Designing a minibinder against a type I methyltransferase subunit

A phenylalanine on a helix of the target offers its ring to the binder, amid a site of hydrophobic side chains, a tyrosine and several charged residues. The target is the methyltransferase subunit of a type I restriction-modification system, and the sequence shown may be one domain of it.

Target sequence: MAETNTSNVGFEKQIWDAACVLRGNLDASEYKSVVLGLIFLKYISDRFEVKYQELVDEGDGFEEDKDEYTAENIFFVPENARWSVIAAAAHTSEIGTVIDDAMRAIEQENKRLKDILPKNFARQELDKRRLGDVVDLFTNIQR

Starting minibinder, 64 residues: SEKEDYEEGERLAKEIEDALDRGDESEAVVLFFRLLKLAERSPKVLEVIAQAFKFFKKYFKRLQ

Predicted starting complex, target first:
């Protein structure tokens, strides 16, 4: 398989696999915005984590300094919103609440995102087992 | 109204395309979340979301 085509195929395949997970016995159109919200949350988390690790490697103690991220147009992800926290909760009944809390925390730290992140992942009609499966799918995405 | 929301969605999708054309990924992400929020109250906006997502796919393909 050509390596230059694998990242694009991998990204589209991951979205397709996530949609298939949500389309089991449920209306896939209802979960379409859930999948898209999560993949962009994962994108924000990954960009943050790359910069976080760079700052840790520099060793000057700036990895929790929001200005270091804003200077490069990277959204700051506070500790309770980091993907490792979300992934650890994937197969608990609280996954929807954990995601909603993460979205809320990101909004509080990033003025550009105020009041626009989705915070309806805890709603009763959203199947939490399948939501956890989607979180697992995105946790395993390679960059 | 749904008509107004659909038209606003189309404006947001165009702004996403423009932001991506100039390489402003963070602004494109902000605009995408605004579009998702609009779709929460206006389900017909979901059609516009698919279009906006195609702009992201095109952008990331271009970066290779």
């Amino acid at each position: 398989m050509a390596e230059t085509n694998t990242s694009n195929v991998g990204f589209e395949k991951q979205i397709w696999d996530a949609a298939c997970v949500l389309r089991g016995n449920l209306d896939a159109s209802e979960y379409k915005s859930v999948v898209l919200g999560l993949i962009f949350l994962k994108y924000i988390s990954d960009r943050f984590e790359v910069k976080y690790q760079e700052l840790v490697d520099e060793g000057d103690g700036f990895e929790e300094d929001k200005d270091e991220y804003t200077a490069e147009n990277i959204f700051f992800v506070p500790e309770n919103a980091r993907w490792s926290v979300i992934a650890a909760a994937a197969h608990t009944s609280e996954i929807g609440t954990v995601i909603d809390d993460a979205m809320r925390a990101i909004e509080q730290e990033n003025k550009r995102l105020k009041d626009i992140l989705p915070k309806n992942f805890a709603r009763q009609e959203l199947d939490k087992r399948r939501l956890g499966d989607v979180v697992d799918l995105f946790t395993n995405i390679q960059r | 109204s749904e008509k107004e929301d659909y038209e606003e969605g189309e404006r947001l999708a165009k702004e996403i395309e423009d932001a991506l054309d100039r390489g402003d990924e963070s602004e494109a992400v902000v605009l995408f979340f605004r579009l998702l929020k609009l779709a929460e109250r206006s389900p017909k906006v979901l059609e516009v979301i698919a279009q906006a997502f195609k702009f992201f796919k095109k952008y990331f393909k271009r970066l290779q």

Every verdict on binding here comes from a prediction, and the structures too are computed rather than measured.

At the start, that phenylalanine, target Phe40, meets binder Phe32 and Phe33 from helix 2 and Phe53 and Phe56 from helix 3. Each mutant is made from the reference, meaning the best design so far, and is compared with it. All edits are in the binder.

1. What does S26W, in helix 2, do to the starting design? Result: Predicted affinity falls sharply. Binder Ser26 rests against target Asn73 and Phe75 and hydrogen-bonds to Arg112, whereas the mutant cannot be placed reliably on the target. Tryptophan probably needs more room than this small polar position offers. The starting design remains the reference.

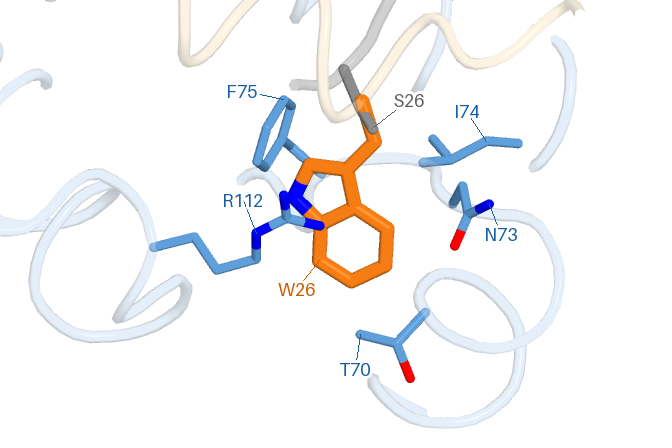
S26W is shown with target Asn73, Phe75 and Arg112, with the old side chain gray, the new one orange and target residues blue. In every panel, a dashed line is a polar contact in that particular model; only those that persist from model to model count as bonds in the text.

2. How does the binder fare with L36A in helix 2 and Q64V at its C-terminus? Result: The pair is predicted to diminish binding greatly. In the reference, binder Leu36 touches the target's own Leu36, and binder Gln64 hydrogen-bonds to target Ser7. The mutant has no dependable bound structure, so neither edit can be singled out.

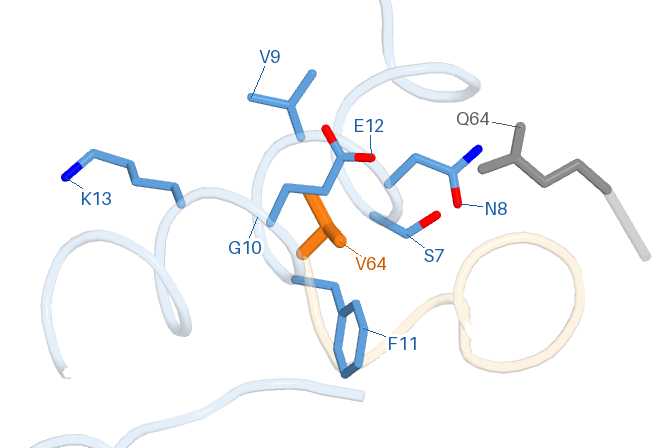
Q64V is overlaid on the earlier design's pose, near target Ser7, Asn8 and Phe11.

3. What follows when F53Y adds a hydroxyl to a ring in helix 3? Result: Predicted affinity rises. Binder Phe53 contacts target Phe11, Ile15, Leu36 and Phe40, while Tyr53 keeps only Phe11. The binder shifts, bringing its Ile49 to target Leu36 and its Phe55 to target Phe40 and Tyr43, though its Phe32 and Phe60 lose contacts. The benefit may lie in this rearrangement. F53Y is carried forward.

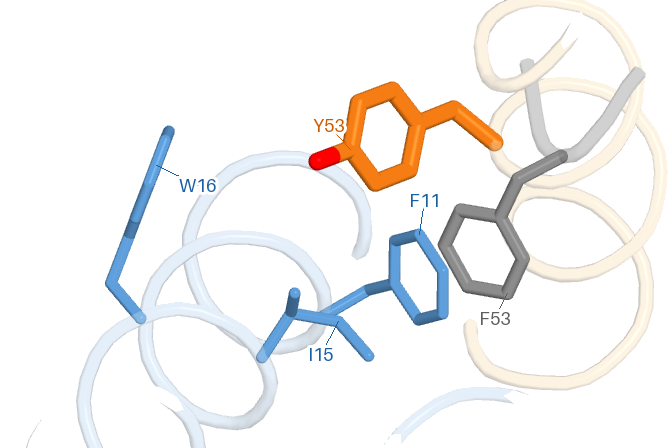
F53Y appears with target Phe11, Ile15 and Trp16, the old binder overlaid on the new pose.

4. What is the effect of V29F in helix 2 together with F55W in helix 3? Result: Predicted affinity falls steeply. Binder Val29 nestles among target Tyr43, Ile44 and Phe75, and binder Phe55 lies against target Phe40 and Tyr43. With both enlarged, no trustworthy pose emerges. Crowding is a plausible cause, at either position or both.

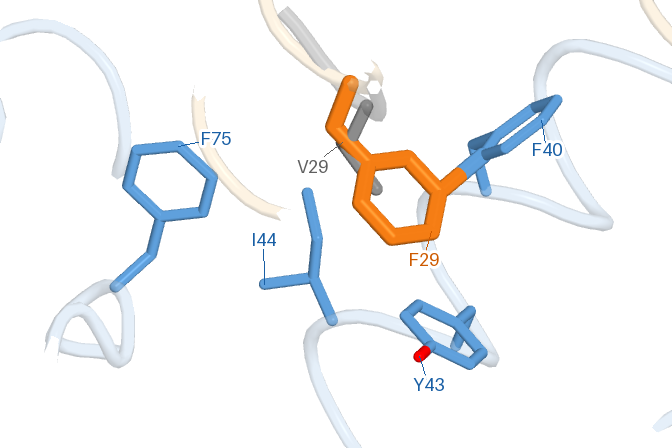
V29F is drawn among target Phe40, Tyr43, Ile44 and Phe75.

5. What happens when helix 3 receives L46M and F60W? Result: These edits are predicted to boost binding. Binder Leu46 only grazes the target, but Met46 settles against target Ser29 and Lys32. Binder Phe60 meets target Phe11, Ile39 and Ile141, whereas Trp60 lies on target Phe40 and Tyr43 and hydrogen-bonds to the latter, as a phenylalanine ring cannot. The pose shifts, pairing binder Lys57 with target Glu12 while binder Ile49 and Phe55 lose contacts. Both edits join the reference, their separate shares unknown.

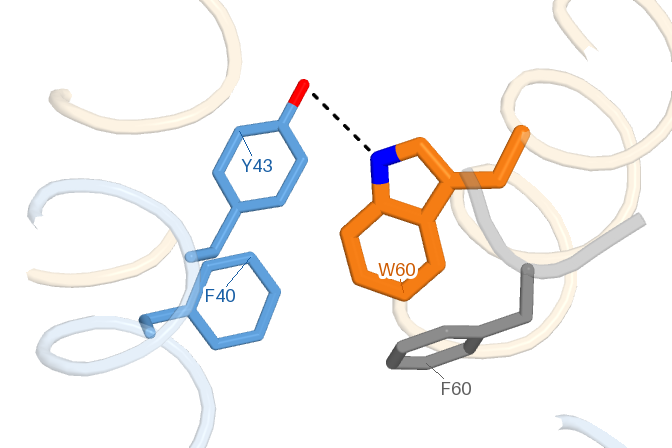
F60W is shown with target Phe40 and Tyr43, the old binder superimposed on the new pose.

6. How does Q64L, at the end of the chain, compare with the reference? Result: Predicted affinity falls. Binder Gln64 now only brushes target Asn5. Leu64 reaches target Arg143, and binder Leu63 gains contact with target Tyr43. These contacts do not explain the decline, and Gln64 stays.

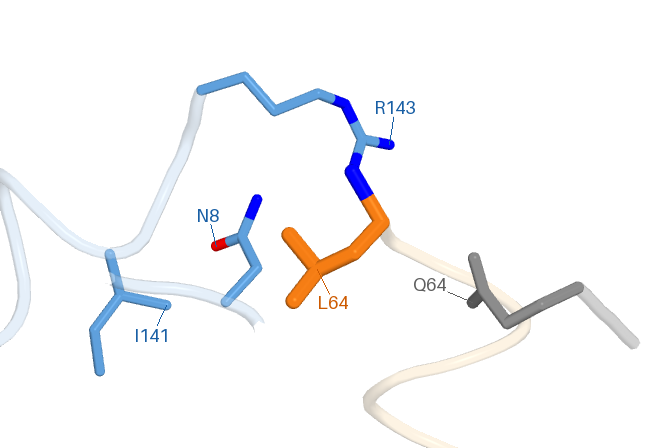
Q64L appears with target Asn8, Ile141 and Arg143, the old binder overlaid on the new pose.

7. What does one more carbon do in helix 2, through V29I? Result: The edit is predicted to boost binding. Binder Ile29 touches the same target residues as Val29: Phe40, Tyr43, Ile44 and Phe75. It probably fills this hydrophobic pocket more completely while keeping valine's branched shape. V29I is carried forward.

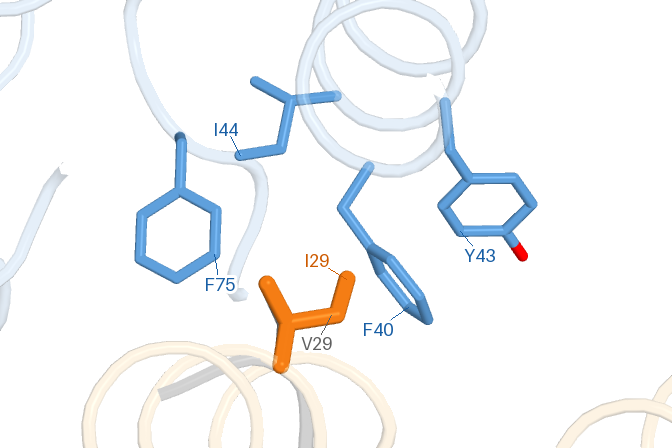
V29I is shown among target Phe40, Tyr43, Ile44 and Phe75.

8. How do V30W in helix 2 and I49F in helix 3 perform together? Result: Predicted affinity falls a long way. Binder Val30 sits against target Phe75 and Arg112; Trp30 instead touches target Leu113 and hydrogen-bonds to the Arg112 backbone. Binder Phe49 reaches target Leu36 and Phe40, where Ile49 made only glancing contact. Despite further gains, binder Glu25, Phe32 and Met46 lose packing, suggesting that the added bulk disturbs the wider fit. Neither edit is kept.

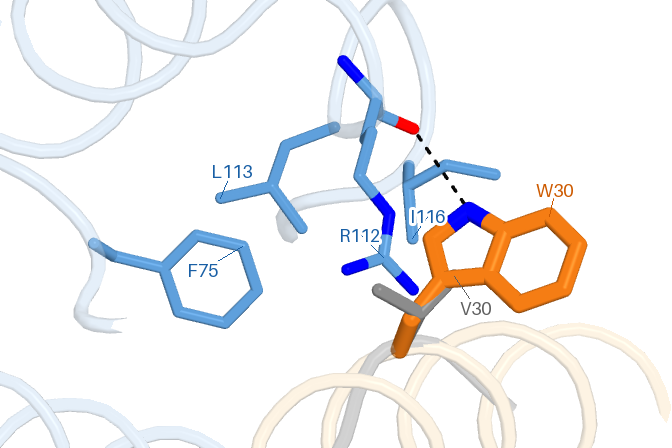
V30W is drawn with target Phe75, Arg112, Leu113 and Ile116.

9. What comes of L36D, which puts a carboxylate on helix 2? Result: It is predicted to diminish binding severely. Binder Leu36 covers target Ser33 and Leu36, while Asp36 scarcely reaches Ser33. Binder Phe33 also leaves target Ile44, and binder Trp60 loses its hydrogen bond. A short, charged side chain seems poorly suited to lying beside a leucine.

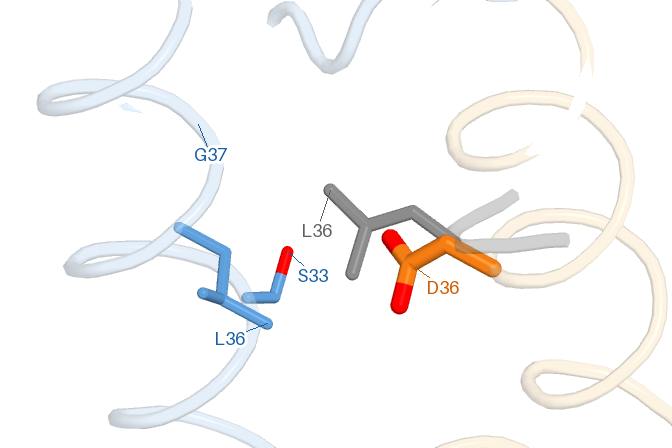
L36D is shown with target Ser33, Leu36 and Gly37.

10. What if helix 2 takes the conservative edits L36V and E40D? Result: Predicted affinity falls sharply. Binder Val36 keeps target Ser33 but loses target Leu36. Binder Glu40 skims target Pro118 and Asn120, whereas Asp40 hydrogen-bonds to target Ser33. Lost hydrophobic contact may outweigh the polar gains, although the edits are not tested apart.

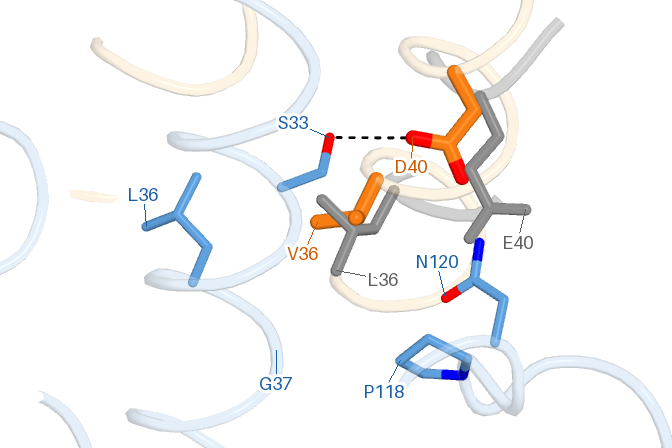
L36V and E40D appear with target Ser33, Leu36, Pro118 and Asn120.

11. How does the binder respond to F33Y in helix 2? Result: This edit is predicted to diminish binding. Binder Phe33 is surrounded by target Phe40, Ile44, Ile116, Leu117 and Pro118. Tyr33 hydrogen-bonds to the backbone of target Gly37 and Leu41 but loses Ile44, while binder Tyr53 and Trp60 come off target Phe40. Accommodating the hydroxyl apparently costs more than its bonds return.

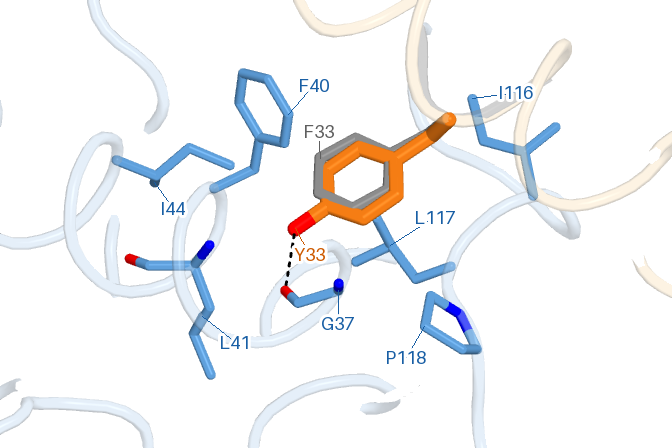
F33Y is drawn among target Gly37, Phe40, Leu41, Ile44 and Ile116.

12. What do V30N in helix 2 and K57L in helix 3 do in combination? Result: Predicted affinity falls greatly. Binder Asn30 has no lasting contact in place of valine's with target Phe75 and Arg112. Binder Leu57 gives up lysine's salt bridge to target Glu12 and, in a different pose, just brushes target Ile116. Either loss could unseat the binder.

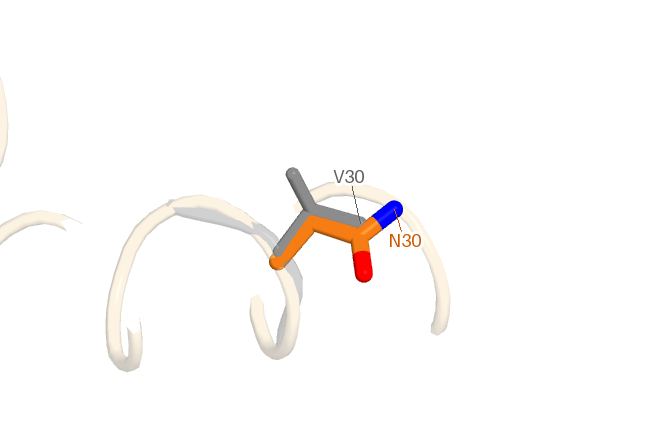
V30N is shown with the old binder overlaid on the new pose and no target residue near enough to draw.

13. Where do E25Q and L36M, both in helix 2, leave the design? Result: Together they are predicted to diminish binding. Binder Glu25 forms a salt bridge with target Arg47 and a hydrogen bond with Tyr43; Gln25 hydrogen-bonds to both but lacks the charge. Binder Met36 keeps target Leu36 and loses Ser33, and binder Ser26 loses its bond to target Arg112. This mutant alone cannot apportion the cost.

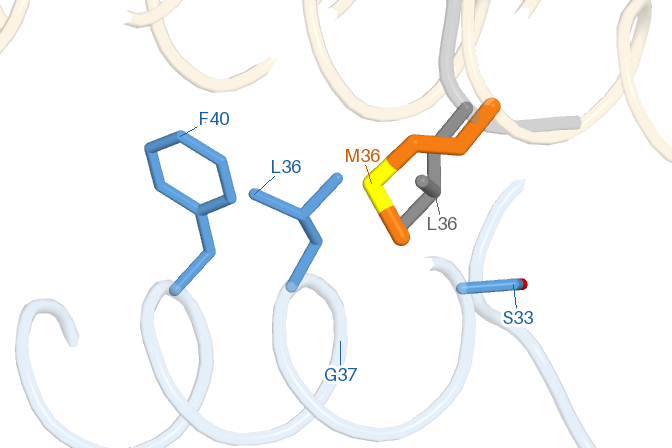
L36M appears with target Ser33, Leu36, Gly37 and Phe40.

14. What does E25Q do by itself? Result: Predicted affinity falls. Here binder Gln25 holds neither target Tyr43 nor Arg47 steadily, and binder Ile29, Phe32 and Trp60 lose some packing. Because glutamine is close to glutamate in size, the negative charge is probably what secures this end of helix 2.

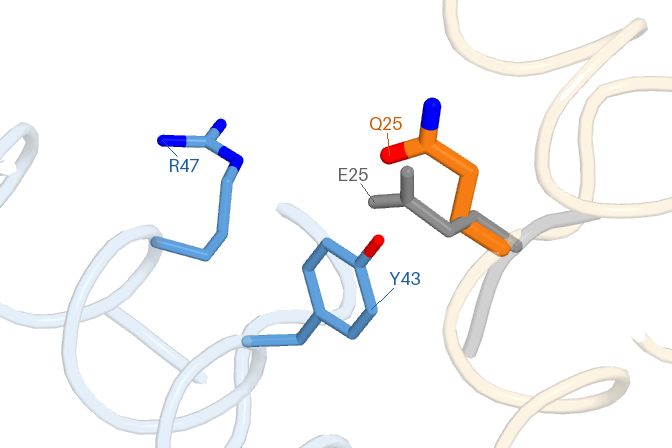
E25Q is shown with target Tyr43 and Arg47.

15. What is the outcome of E17K in helix 1 with A50L in helix 3? Result: Predicted affinity rises. Binder position 17 makes no persistent target contact before or after. Neither does binder Ala50, but the longer Leu50 reaches target Trp16. That hydrophobic contact is a plausible explanation, though an indirect effect of the charge reversal cannot be separated from it. Both edits enter the reference.

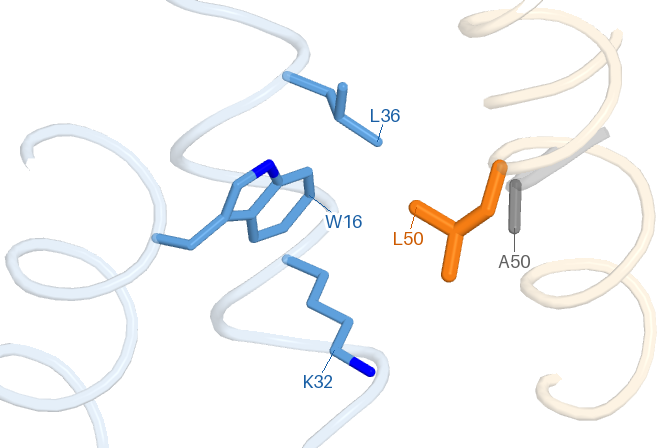
A50L is drawn with target Trp16, Lys32 and Leu36.

16. How does a mutant with E25M in helix 2 and M46T in helix 3 fare? Result: The combination is predicted to diminish binding greatly. Binder Met25 still touches target Tyr43 but lacks glutamate's hydrogen bond and salt bridge. Binder Met46 spans target Ser29, Lys32 and Ser33, whereas Thr46 reaches only Ser29. Lost charge and lost reach may both contribute.

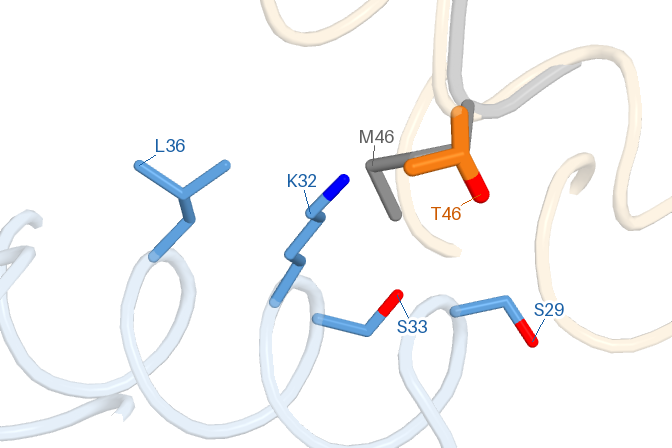
M46T appears with target Ser29, Lys32, Ser33 and Leu36.

17. What happens when F32K swaps a ring for a charged chain in helix 2? Result: Predicted affinity falls steeply. Binder Phe32 lies against target Leu36 and Phe40, and Lys32 retains only Phe40. As the pose shifts, binder Tyr53 leaves both those residues and binder Trp60 loses its hydrogen bond. The ring probably helps hold a larger hydrophobic cluster together.

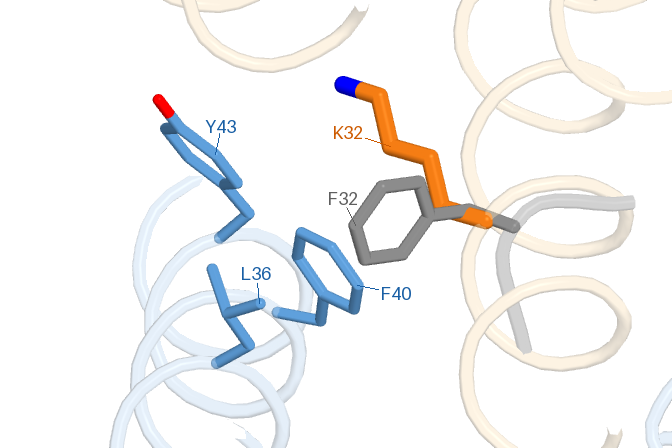
F32K is shown with target Leu36, Phe40 and Tyr43.

18. What does the larger ring of Y53W do in helix 3? Result: It is predicted to diminish binding. In this reference, binder Tyr53 contacts target Leu36 and Phe40; Trp53 trades Leu36 for target Ile39. Binder Phe56 gains target Tyr43, but binder Phe32, Lys37 and Trp60 lose contacts, suggesting that the indole disturbs the surrounding fit. Tyr53 stays.

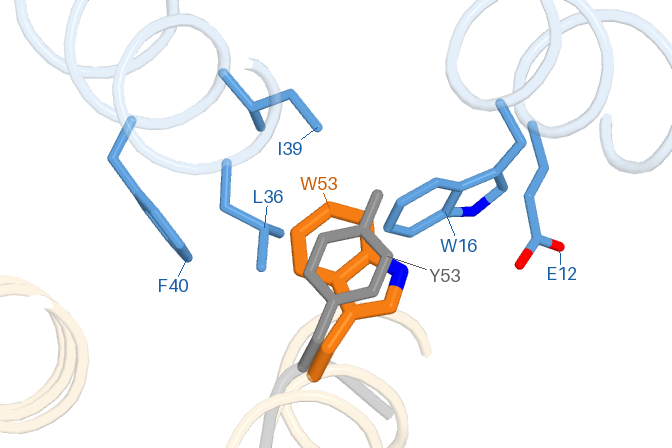
Y53W is drawn with target Trp16, Leu36, Ile39 and Phe40.

The best design overall is mutant 15, which carries E17K, V29I, L46M, A50L, F53Y and F60W. Its predicted affinity is far above that of the start, and its interface is modelled with confidence.

Final sequence: SEKEDYEEGERLAKEIKDALDRGDESEAIVLFFRLLKLAERSPKVMEVILQAYKFFKKYWKRLQ

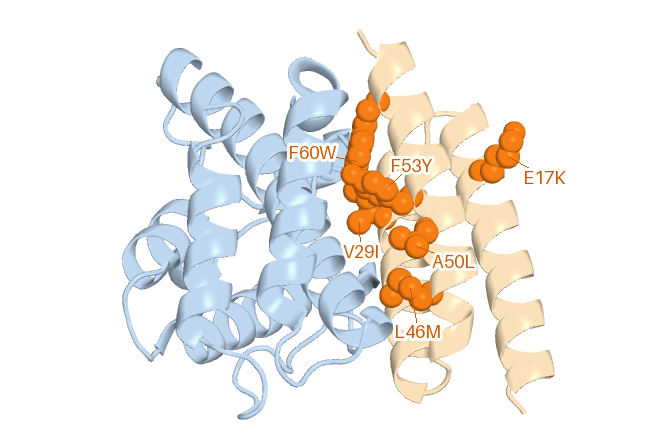
The whole final complex shows the target in pale blue and the binder in pale orange, with side chains that differ from the start as orange spheres.

The predictions favor a closely fitted hydrophobic face around target Phe40. On binder helix 2, that means isoleucine at 29, phenylalanines at 32 and 33, and leucine at 36. On helix 3, it means tyrosine at 53 and, judging from paired edits, tryptophan at 60 against target Tyr43, methionine at 46 along target Ser29 and Lys32, and leucine at 50 beside target Trp16.

Around this core, the favored design pairs binder Glu25 with target Arg47, binder Glu27 with target Arg112, and binder Lys57 with target Glu12, though only Glu25 is tested alone. It also keeps binder Ser26 and Val30 small beside target Phe75.

The predictions argue against charge at binder positions 32 or 36, a ring hydroxyl at 33, a neutral residue at 25, and tryptophan at 26 or 53. Large rings at 29 and 30 are also suspect, on the evidence of paired edits. A new contact appears most useful when the rest of the interface stays well fitted around it.